User: A tryptophan on a loop of this target, an N-acetyltransferase from a Bacteroidota bacterium, sits against several side chains of an 82-residue minibinder. How is the interface arranged around it?

Target: MKRQTLNLSRLADQSNTFKLPKGWKIIQPKSSEEWELYYGLRYEILRKPWNQDKKTTKDEWENKSVHFLLLNEANEAVATGRLQLNTPTLGQIRSMAVHHDHQGKGIGSFMINTLEKEALQRGMKTLELDAREPALPFYLKNNYSVVADSYLLFGIIKHFKMKKDF

Starting binder: MIARALRRLERLARRRPNPVARYYVRAIRRYYREHGGRDAEARRGLRMAIRFLRYALRSGASSDSLFLNDDDEDLERLRARR

This is the structural model for those sequences.
């Protein structure tokens, strides 16, 4: 049985336009301090604006996910991203957050590329996500395509299911 | 009360031009027009959406992460179940 060679050169090309500043690092949280920074940023960006309790930051998929945290040179949280392991061949992008002070600088694309590299290393065939309608241009530029309507938050905020096959 | 909150939101959005904010103001206004704010569920959705957009506008909203949130379905499910 032939093993299919992954085309990693495409992913490297996608990530080459963003360069981490000196002293910044992308990690998977391990220490209690790193986890506190990770969930703290998720809360601040993804829950606090909706007046939601800190405990709503986590769900039942945390232990079935790979978590990435971007730290600056002072070890402060810059961004998060989560790769949820839905099946051996299907991953889901979750919990994307970029700190307010660091937005508009290509960090979102860098985080997506980080999650894609992890998915490829795990042998996944597809990544999926649910995107707010205004985020469609961003994900289209990252080679995701719309495959269905998705959730309508509070009856108002339209979402689309998007996928990228490798 | 929703009408007053929406008018204040519209004024705030004009002071801080943002295409995504304009999209959401239109969506909220359309939803208010269609539902009138009389249904309790509709009023809850309107309050939450107005709060979200007000927070985003006051925090300098043109932020990728404020508009790249893919946990919204889980947010609604978590609140509804819990």
């Amino acid at each position: 049985m032939k093993r299919q060679t992954l085309n990693l050169s495409r992913l490297a090309d996608q990530s080459n336009t963003f360069k981490l500043p000196k002293g910044w690092k992308i990690i998977q949280p391990k220490s209690s301090e790193e986890w506190e920074l990770y969930y703290g940023l998720r809360y601040e960006i993804l829950r606090k604006p909706w007046n939601q309790d800190k405990k709503t930051t986590k769900d039942e998929w945390e232990n079935k996910s790979v978590h990435f945290l971007l730290l600056n040179e002072a070890n402060e949280a810059v961004a998060t991203g989560r790769l949820q392991l839905n099946t051996p061949t299907l991953g889901q992008i979750r919990s994307m957050a970029v700190h307010h002070d660091h937005q508009g600088k290509g960090i979102g694309s860098f985080m997506i590329n980080t999650l894609e590299k992890e998915a490829l290393q795990r042998g996944m065939k597809t990544l999926e996500l649910d995107a707010r309608e205004p985020a469609l241009p961003f994900y289209l530029k990252n080679n995701y395509s719309v495959v269905a309507d998705s959730y309508l938050l509070f009856g108002i905020i339209k979402h689309f299911k998007m996928k990228k096959d490798f | 009360m929703i009408a007053r909150a929406l008018r204040r939101l519209e004024r705030l959005a004009r002071r801080r031009p943002n295409p995504v904010a304009r999209y959401y103001v239109r969506a909220i206004r359309r939803y208010y027009r269609e539902h009138g704010g009389r249904d309790a569920e509709a009023r809850r959705g309107l309050r939450m959406a107005i709060r979200f957009l007000r927070y985003a506008l006051r925090s300098g909203a043109s932020s990728d992460s404020l508009f790249l949130n893919d946990d919204d379905e889980d947010l609604e499910r978590l609140r509804a179940r819990r």

Model: That is target Trp50, which meets binder Met48 and Phe52 in helix 3 and Leu75 in helix 5. Binder helix 2 lies against target Pro134, Ile156 and Ile157, while an acidic stretch, binder Asp70 to Asp74, faces target Arg47, Arg94 and Arg132. All structures and binding outcomes here are computer predictions, not measurements.

User: What does F52N do in helix 3?

Model: The predicted effect is strongly negative. Binder Phe52 rests against target Trp50, and with asparagine no reliable binding arrangement emerges. A small polar amide probably cannot replace that aromatic surface. The starting design remains the current lead.

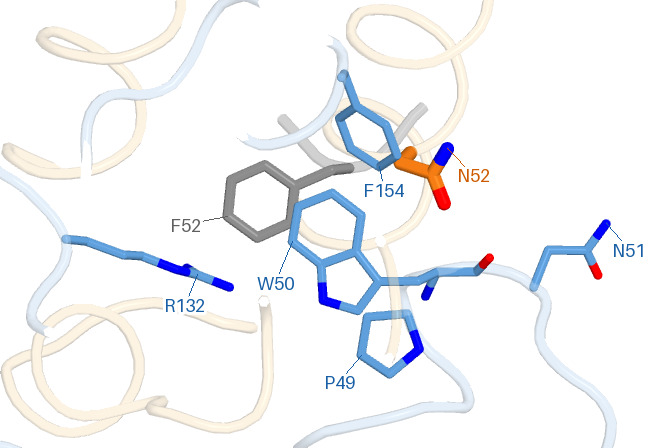
F52N, with the old side chain gray, the new one orange, and target residues including Pro49, Trp50 and Arg132 blue. Each close-up shows one of several predicted models, with close polar atoms joined by dashes; a bond that most other predictions lack is treated as absent in the text.

User: And R51L, next door?

Model: It is predicted to be neutral and is not kept. Binder Arg51 touches and hydrogen-bonds to target Asn51, whereas leucine leans on target Trp50. The nonpolar contact may offset the lost polar one.

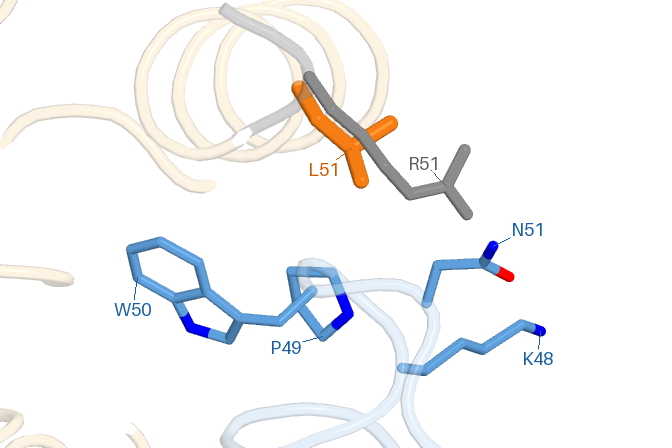
R51L beside target Pro49, Trp50 and Asn51.

User: How does L78K fare in helix 5?

Model: This mutant comes out behind in the prediction. Binder Leu78 lies against target Thr56; lysine instead hydrogen-bonds to the backbone of target Thr56 and Lys58, and binder Tyr55 picks up target His100. Such bonds compete with water and may not repay the lost packing.

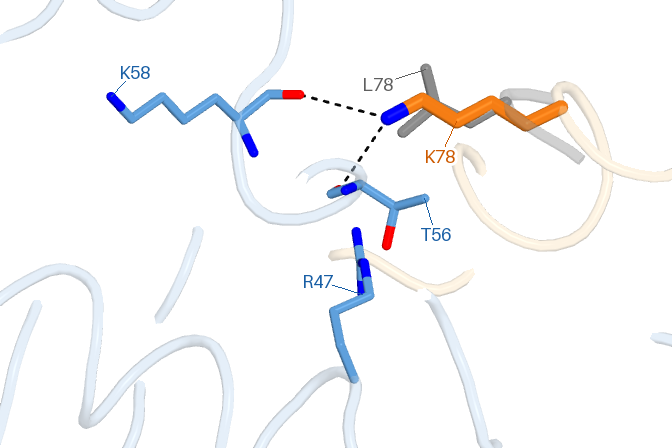
L78K with target Arg47, Thr56 and Lys58.

User: What about D72N in the same helix?

Model: It is predicted to destabilize the complex greatly. Binder Asp72 forms a salt bridge with target Arg132 and a hydrogen bond with His159. Asparagine still hydrogen-bonds to Arg132 and gains target Tyr151, but loses the charge pairing and His159. Binder Asp71 also loses its bridge to target Arg47. Since the side chains are similar in size, the charge probably matters.

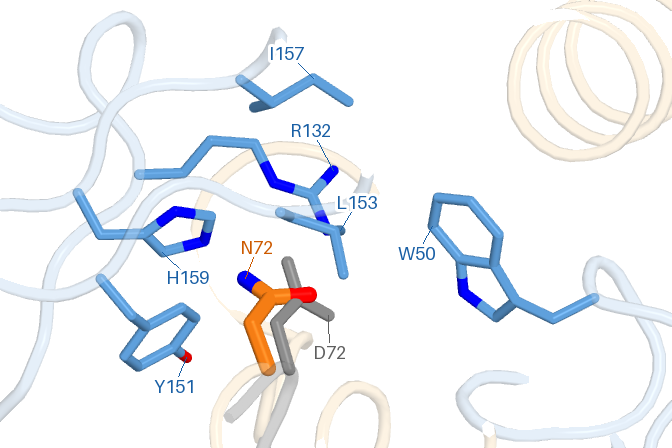
D72N among target Arg132, Tyr151, Leu153 and His159.

User: What happens with M48F in helix 3?

Model: The calculation strongly disfavors it. Binder Met48 touches target Trp50 and Phe154, while phenylalanine reaches only Phe154. In this setting, a flexible chain may fit between the rings better than a rigid one.

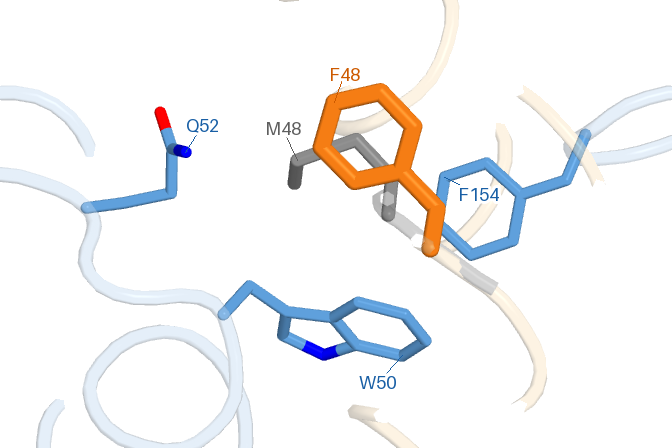
M48F near target Trp50, Gln52 and Phe154.

User: How does F52Y compare with the current lead?

Model: It is predicted to be deleterious. Tyrosine preserves the contact with target Trp50 and adds a hydrogen bond to target Arg132. The contacts do not explain the setback, though partly burying a hydroxyl could carry a cost.

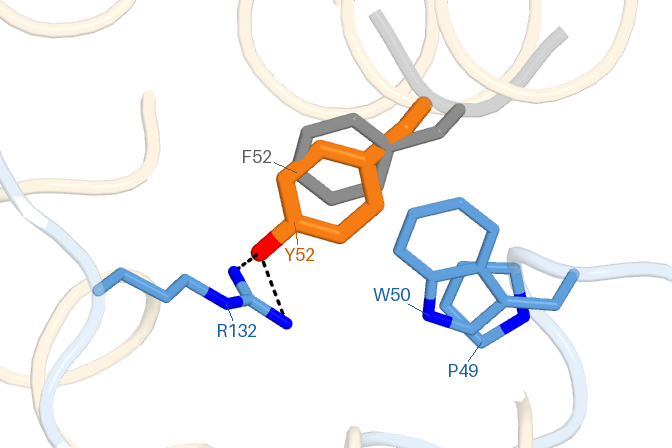
F52Y with target Pro49, Trp50 and Arg132.

User: And M48V?

Model: The predicted effect is negative. Valine touches target Trp50 and Phe154 just as methionine does, but its shorter, branched side chain may fill the space less well, and it generally suits helices less.

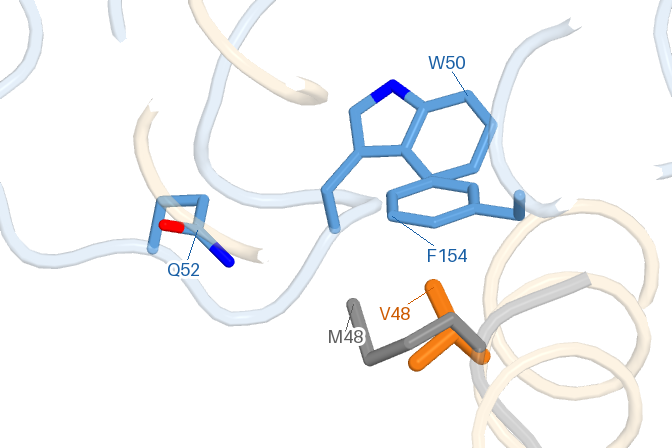
M48V alongside target Trp50, Gln52 and Phe154.

User: What does F52W give?

Model: It is predicted to be beneficial, and this mutant becomes the current lead. Tryptophan keeps the contact with target Trp50 and extends to target Ile157. Taken with asparagine and tyrosine, this suggests that the position rewards a broad, largely nonpolar ring surface.

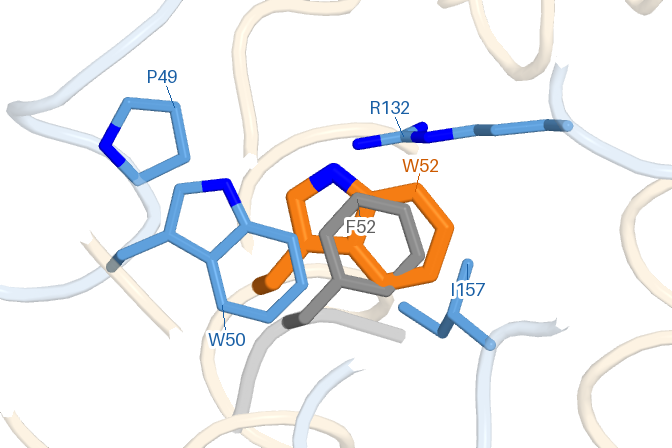
F52W among target Pro49, Trp50, Arg132 and Ile157.

User: What does M48F do with binder Trp52 in place?

Model: Here it comes out level in the prediction, so methionine stays. Phenylalanine again keeps target Phe154 and loses Trp50. Binder Asp71 also loses a salt bridge to target Arg82, and binder Glu76 a hydrogen bond to the Phe154 backbone. Perhaps the larger binder Trp52 makes the missing Trp50 contact less costly than before.

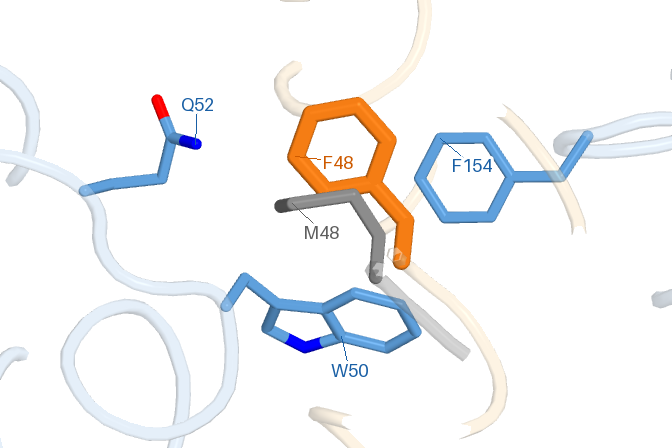
M48F in the Trp52 binder, with target Trp50, Gln52 and Phe154.

User: How about E76D in helix 5?

Model: The predicted effect is negligible, and the mutation is not retained. Binder Glu76 touches target Leu153 and hydrogen-bonds to the Phe154 backbone; the shorter aspartate settles against target Tyr151 instead. Either arrangement seems acceptable.

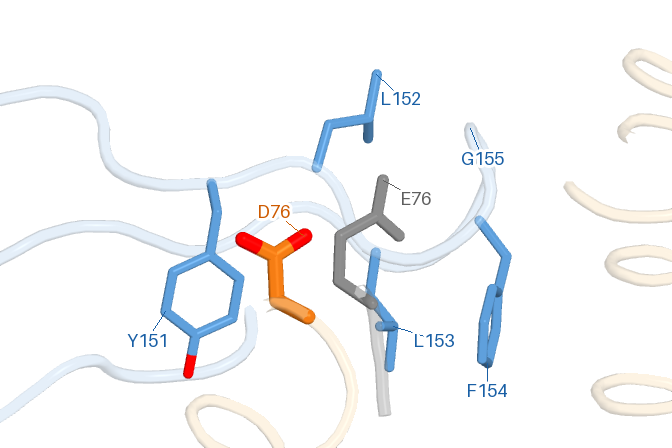
E76D beside target Tyr151, Leu153 and Phe154.

User: What about F67A in helix 4?

Model: This mutant comes out ahead in the prediction, making F52W/F67A the current lead. Binder Phe67 contacts target Pro134, Ala135 and Phe138, and alanine gives up only Phe138. Elsewhere, binder Tyr24 gains a hydrogen bond to target Arg132, while binder Asp64 and Glu76 lose bonds to the target backbone. Removing the ring may relieve crowding and let neighboring segments settle.

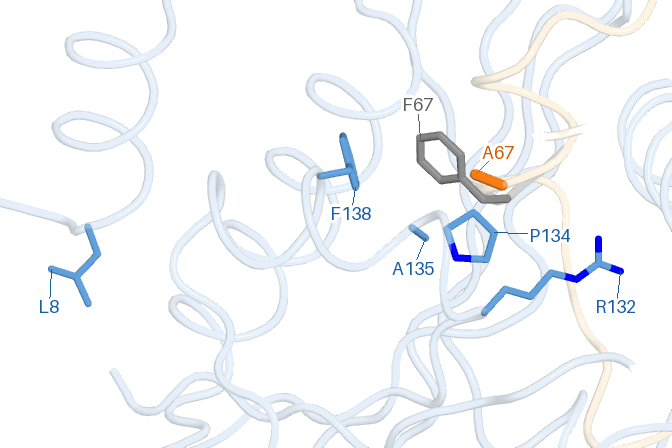
F67A with target Pro134, Ala135 and Phe138.

User: And M1S, at the binder's amino terminus?

Model: It is predicted to be neutral and is left out. Neither methionine nor serine makes lasting contact with the target, which fits the lack of effect.

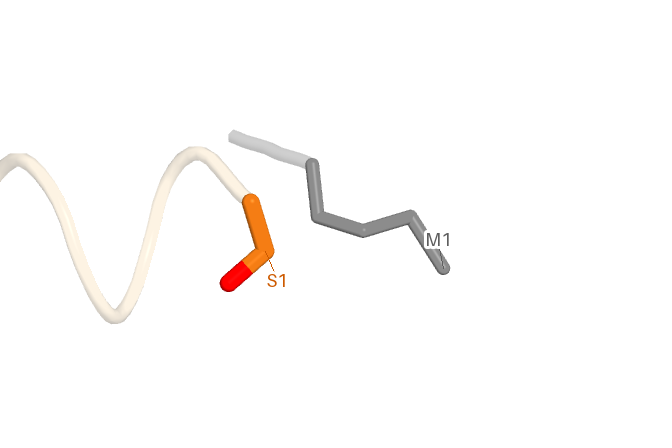
M1S, with no target residue near enough to be drawn.

User: How does M48L fare?

Model: The calculation has no clear preference, so binder Met48 stays. Leucine maintains the contacts with target Trp50 and Phe154. It may mimic methionine's reach better than valine, although the valine result comes from a different binder background.

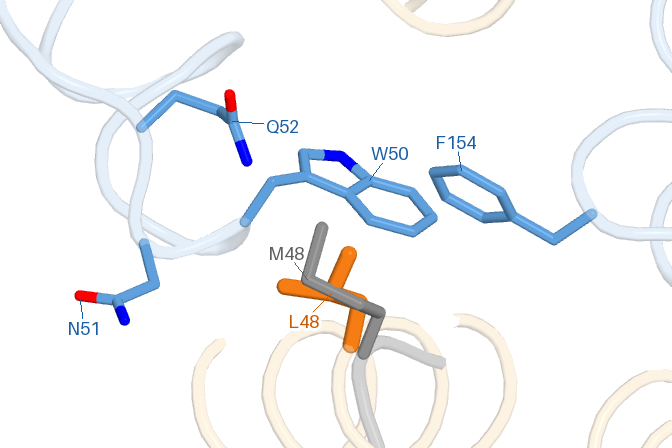
M48L near target Trp50, Gln52 and Phe154.

User: What does E73R do in helix 5?

Model: It comes out about even in the prediction and is not adopted. Binder Glu73 forms a salt bridge with target Arg94 and a hydrogen bond with Gln92, but sits near the acidic target Asp130. Arginine retains only the bond from its backbone to target Tyr151, and binder Asp74 loses its salt bridges too. Reduced repulsion and a new backbone bond between binder Trp52 and target Pro49 may compensate.

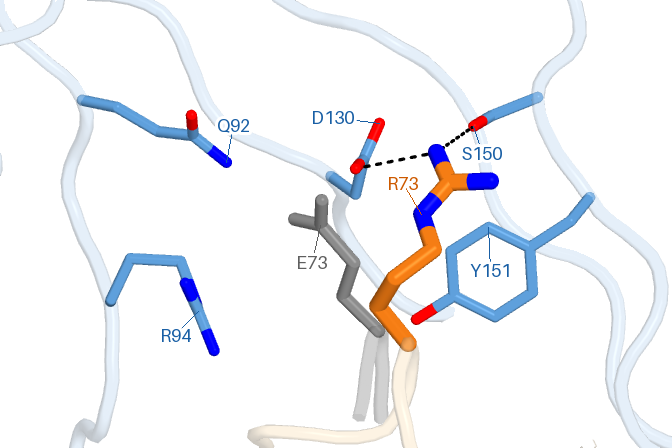
E73R among target Gln92, Arg94, Asp130 and Tyr151.

User: And R77K, a turn further along?

Model: It is predicted to be highly deleterious. Binder Arg77 forms a salt bridge with target Glu60, which lysine hardly reaches. Binder Asn69, Asp70 and Glu73 also lose their respective contacts with target Ile45, Met96 and Gln92, despite gains at binder Asp71 and Glu76. Arginine's length and broad charged group seem to matter beyond charge alone.

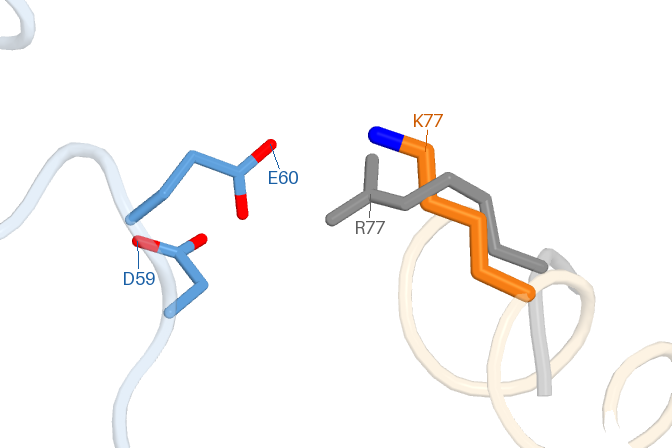
R77K beside target Asp59 and Glu60.

User: What happens with D71R, in the loop before helix 5?

Model: The calculation disfavors it. Binder Asp71 makes salt bridges with target Arg47, Arg82 and Arg94. Arginine puts a positive charge near these and target Arg42, and the repulsion probably outweighs its new bridge to target Asp59 and hydrogen bond to the Thr57 backbone.

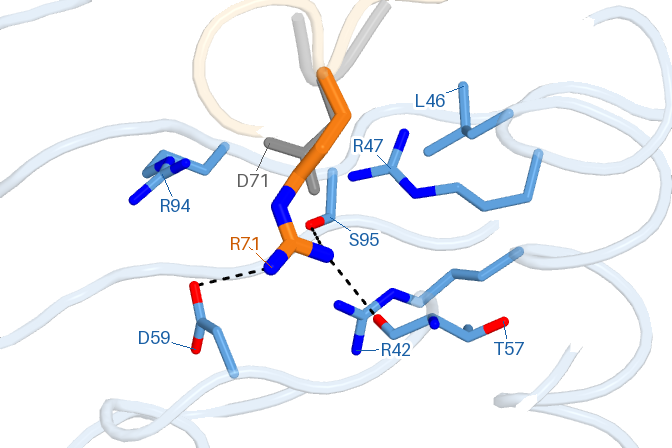
D71R among target Arg42, Arg47, Asp59 and Arg94.

User: How about R79M in helix 5?

Model: Predicted binding is essentially unchanged, and the current lead stands. Binder Arg79 rests on target Phe154, and methionine adds target Trp50 and Gln52. Meanwhile, binder Asp70 gains a salt bridge to target Arg132 as binder Asp74 loses those to target Arg47 and Arg94. These shifts may cancel out.

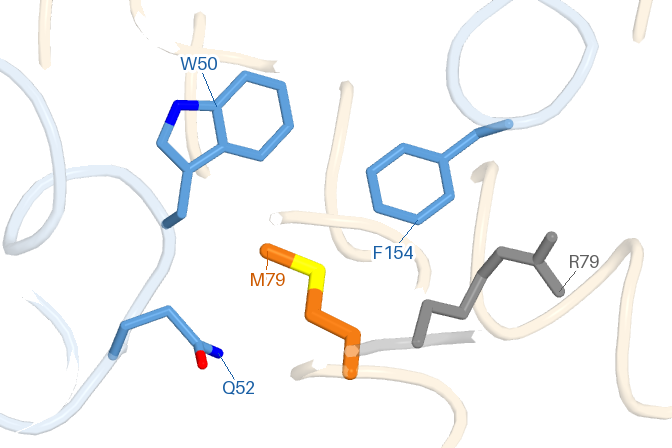
R79M with target Trp50, Gln52 and Phe154.

User: Which design is best overall?

Model: It is F52W/F67A, which comes out far ahead of the starting binder in the prediction and has a confidently modelled interface.

Final binder: MIARALRRLERLARRRPNPVARYYVRAIRRYYREHGGRDAEARRGLRMAIRWLRYALRSGASSDSLALNDDDEDLERLRARR

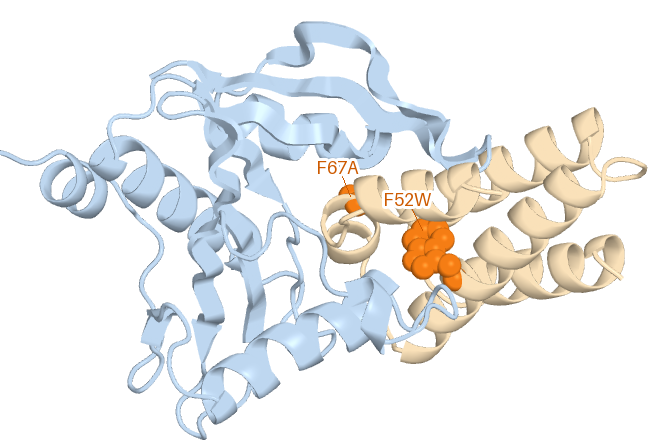
The whole final complex, with the target pale blue, the binder pale orange, and the changed side chains, Trp52 and Ala67, as orange spheres.

User: What does this target want from a binder?

Model: The predictions favor nonpolar packing around target Trp50, together with well-placed charges. At binder position 52 they prefer tryptophan, which in the final complex spans target Pro49, Trp50, Arg132 and Ile157. Position 48 suits methionine or leucine against target Trp50 and Phe154, with phenylalanine tolerated in the Trp52 background. At position 67, a small alanine beside target Pro134 and Ala135 is preferred to phenylalanine.

Among the charges, they favor binder Asp71 in the target's arginine cluster, binder Asp72 against target Arg132 and His159, and binder Arg77 reaching target Glu60. Binder positions 1, 51, 73, 76 and 79 tolerate the mutations tried. The helix 2 tyrosines and Leu75 also contact the target, but their importance is untested.

The predictions argue against asparagine or tyrosine at binder position 52, valine at 48, lysine at 77 or 78, a positive charge at 71 and a neutral amide at 72. Extra hydrogen bonds alone are a poor guide here, since several disfavored mutants gain them.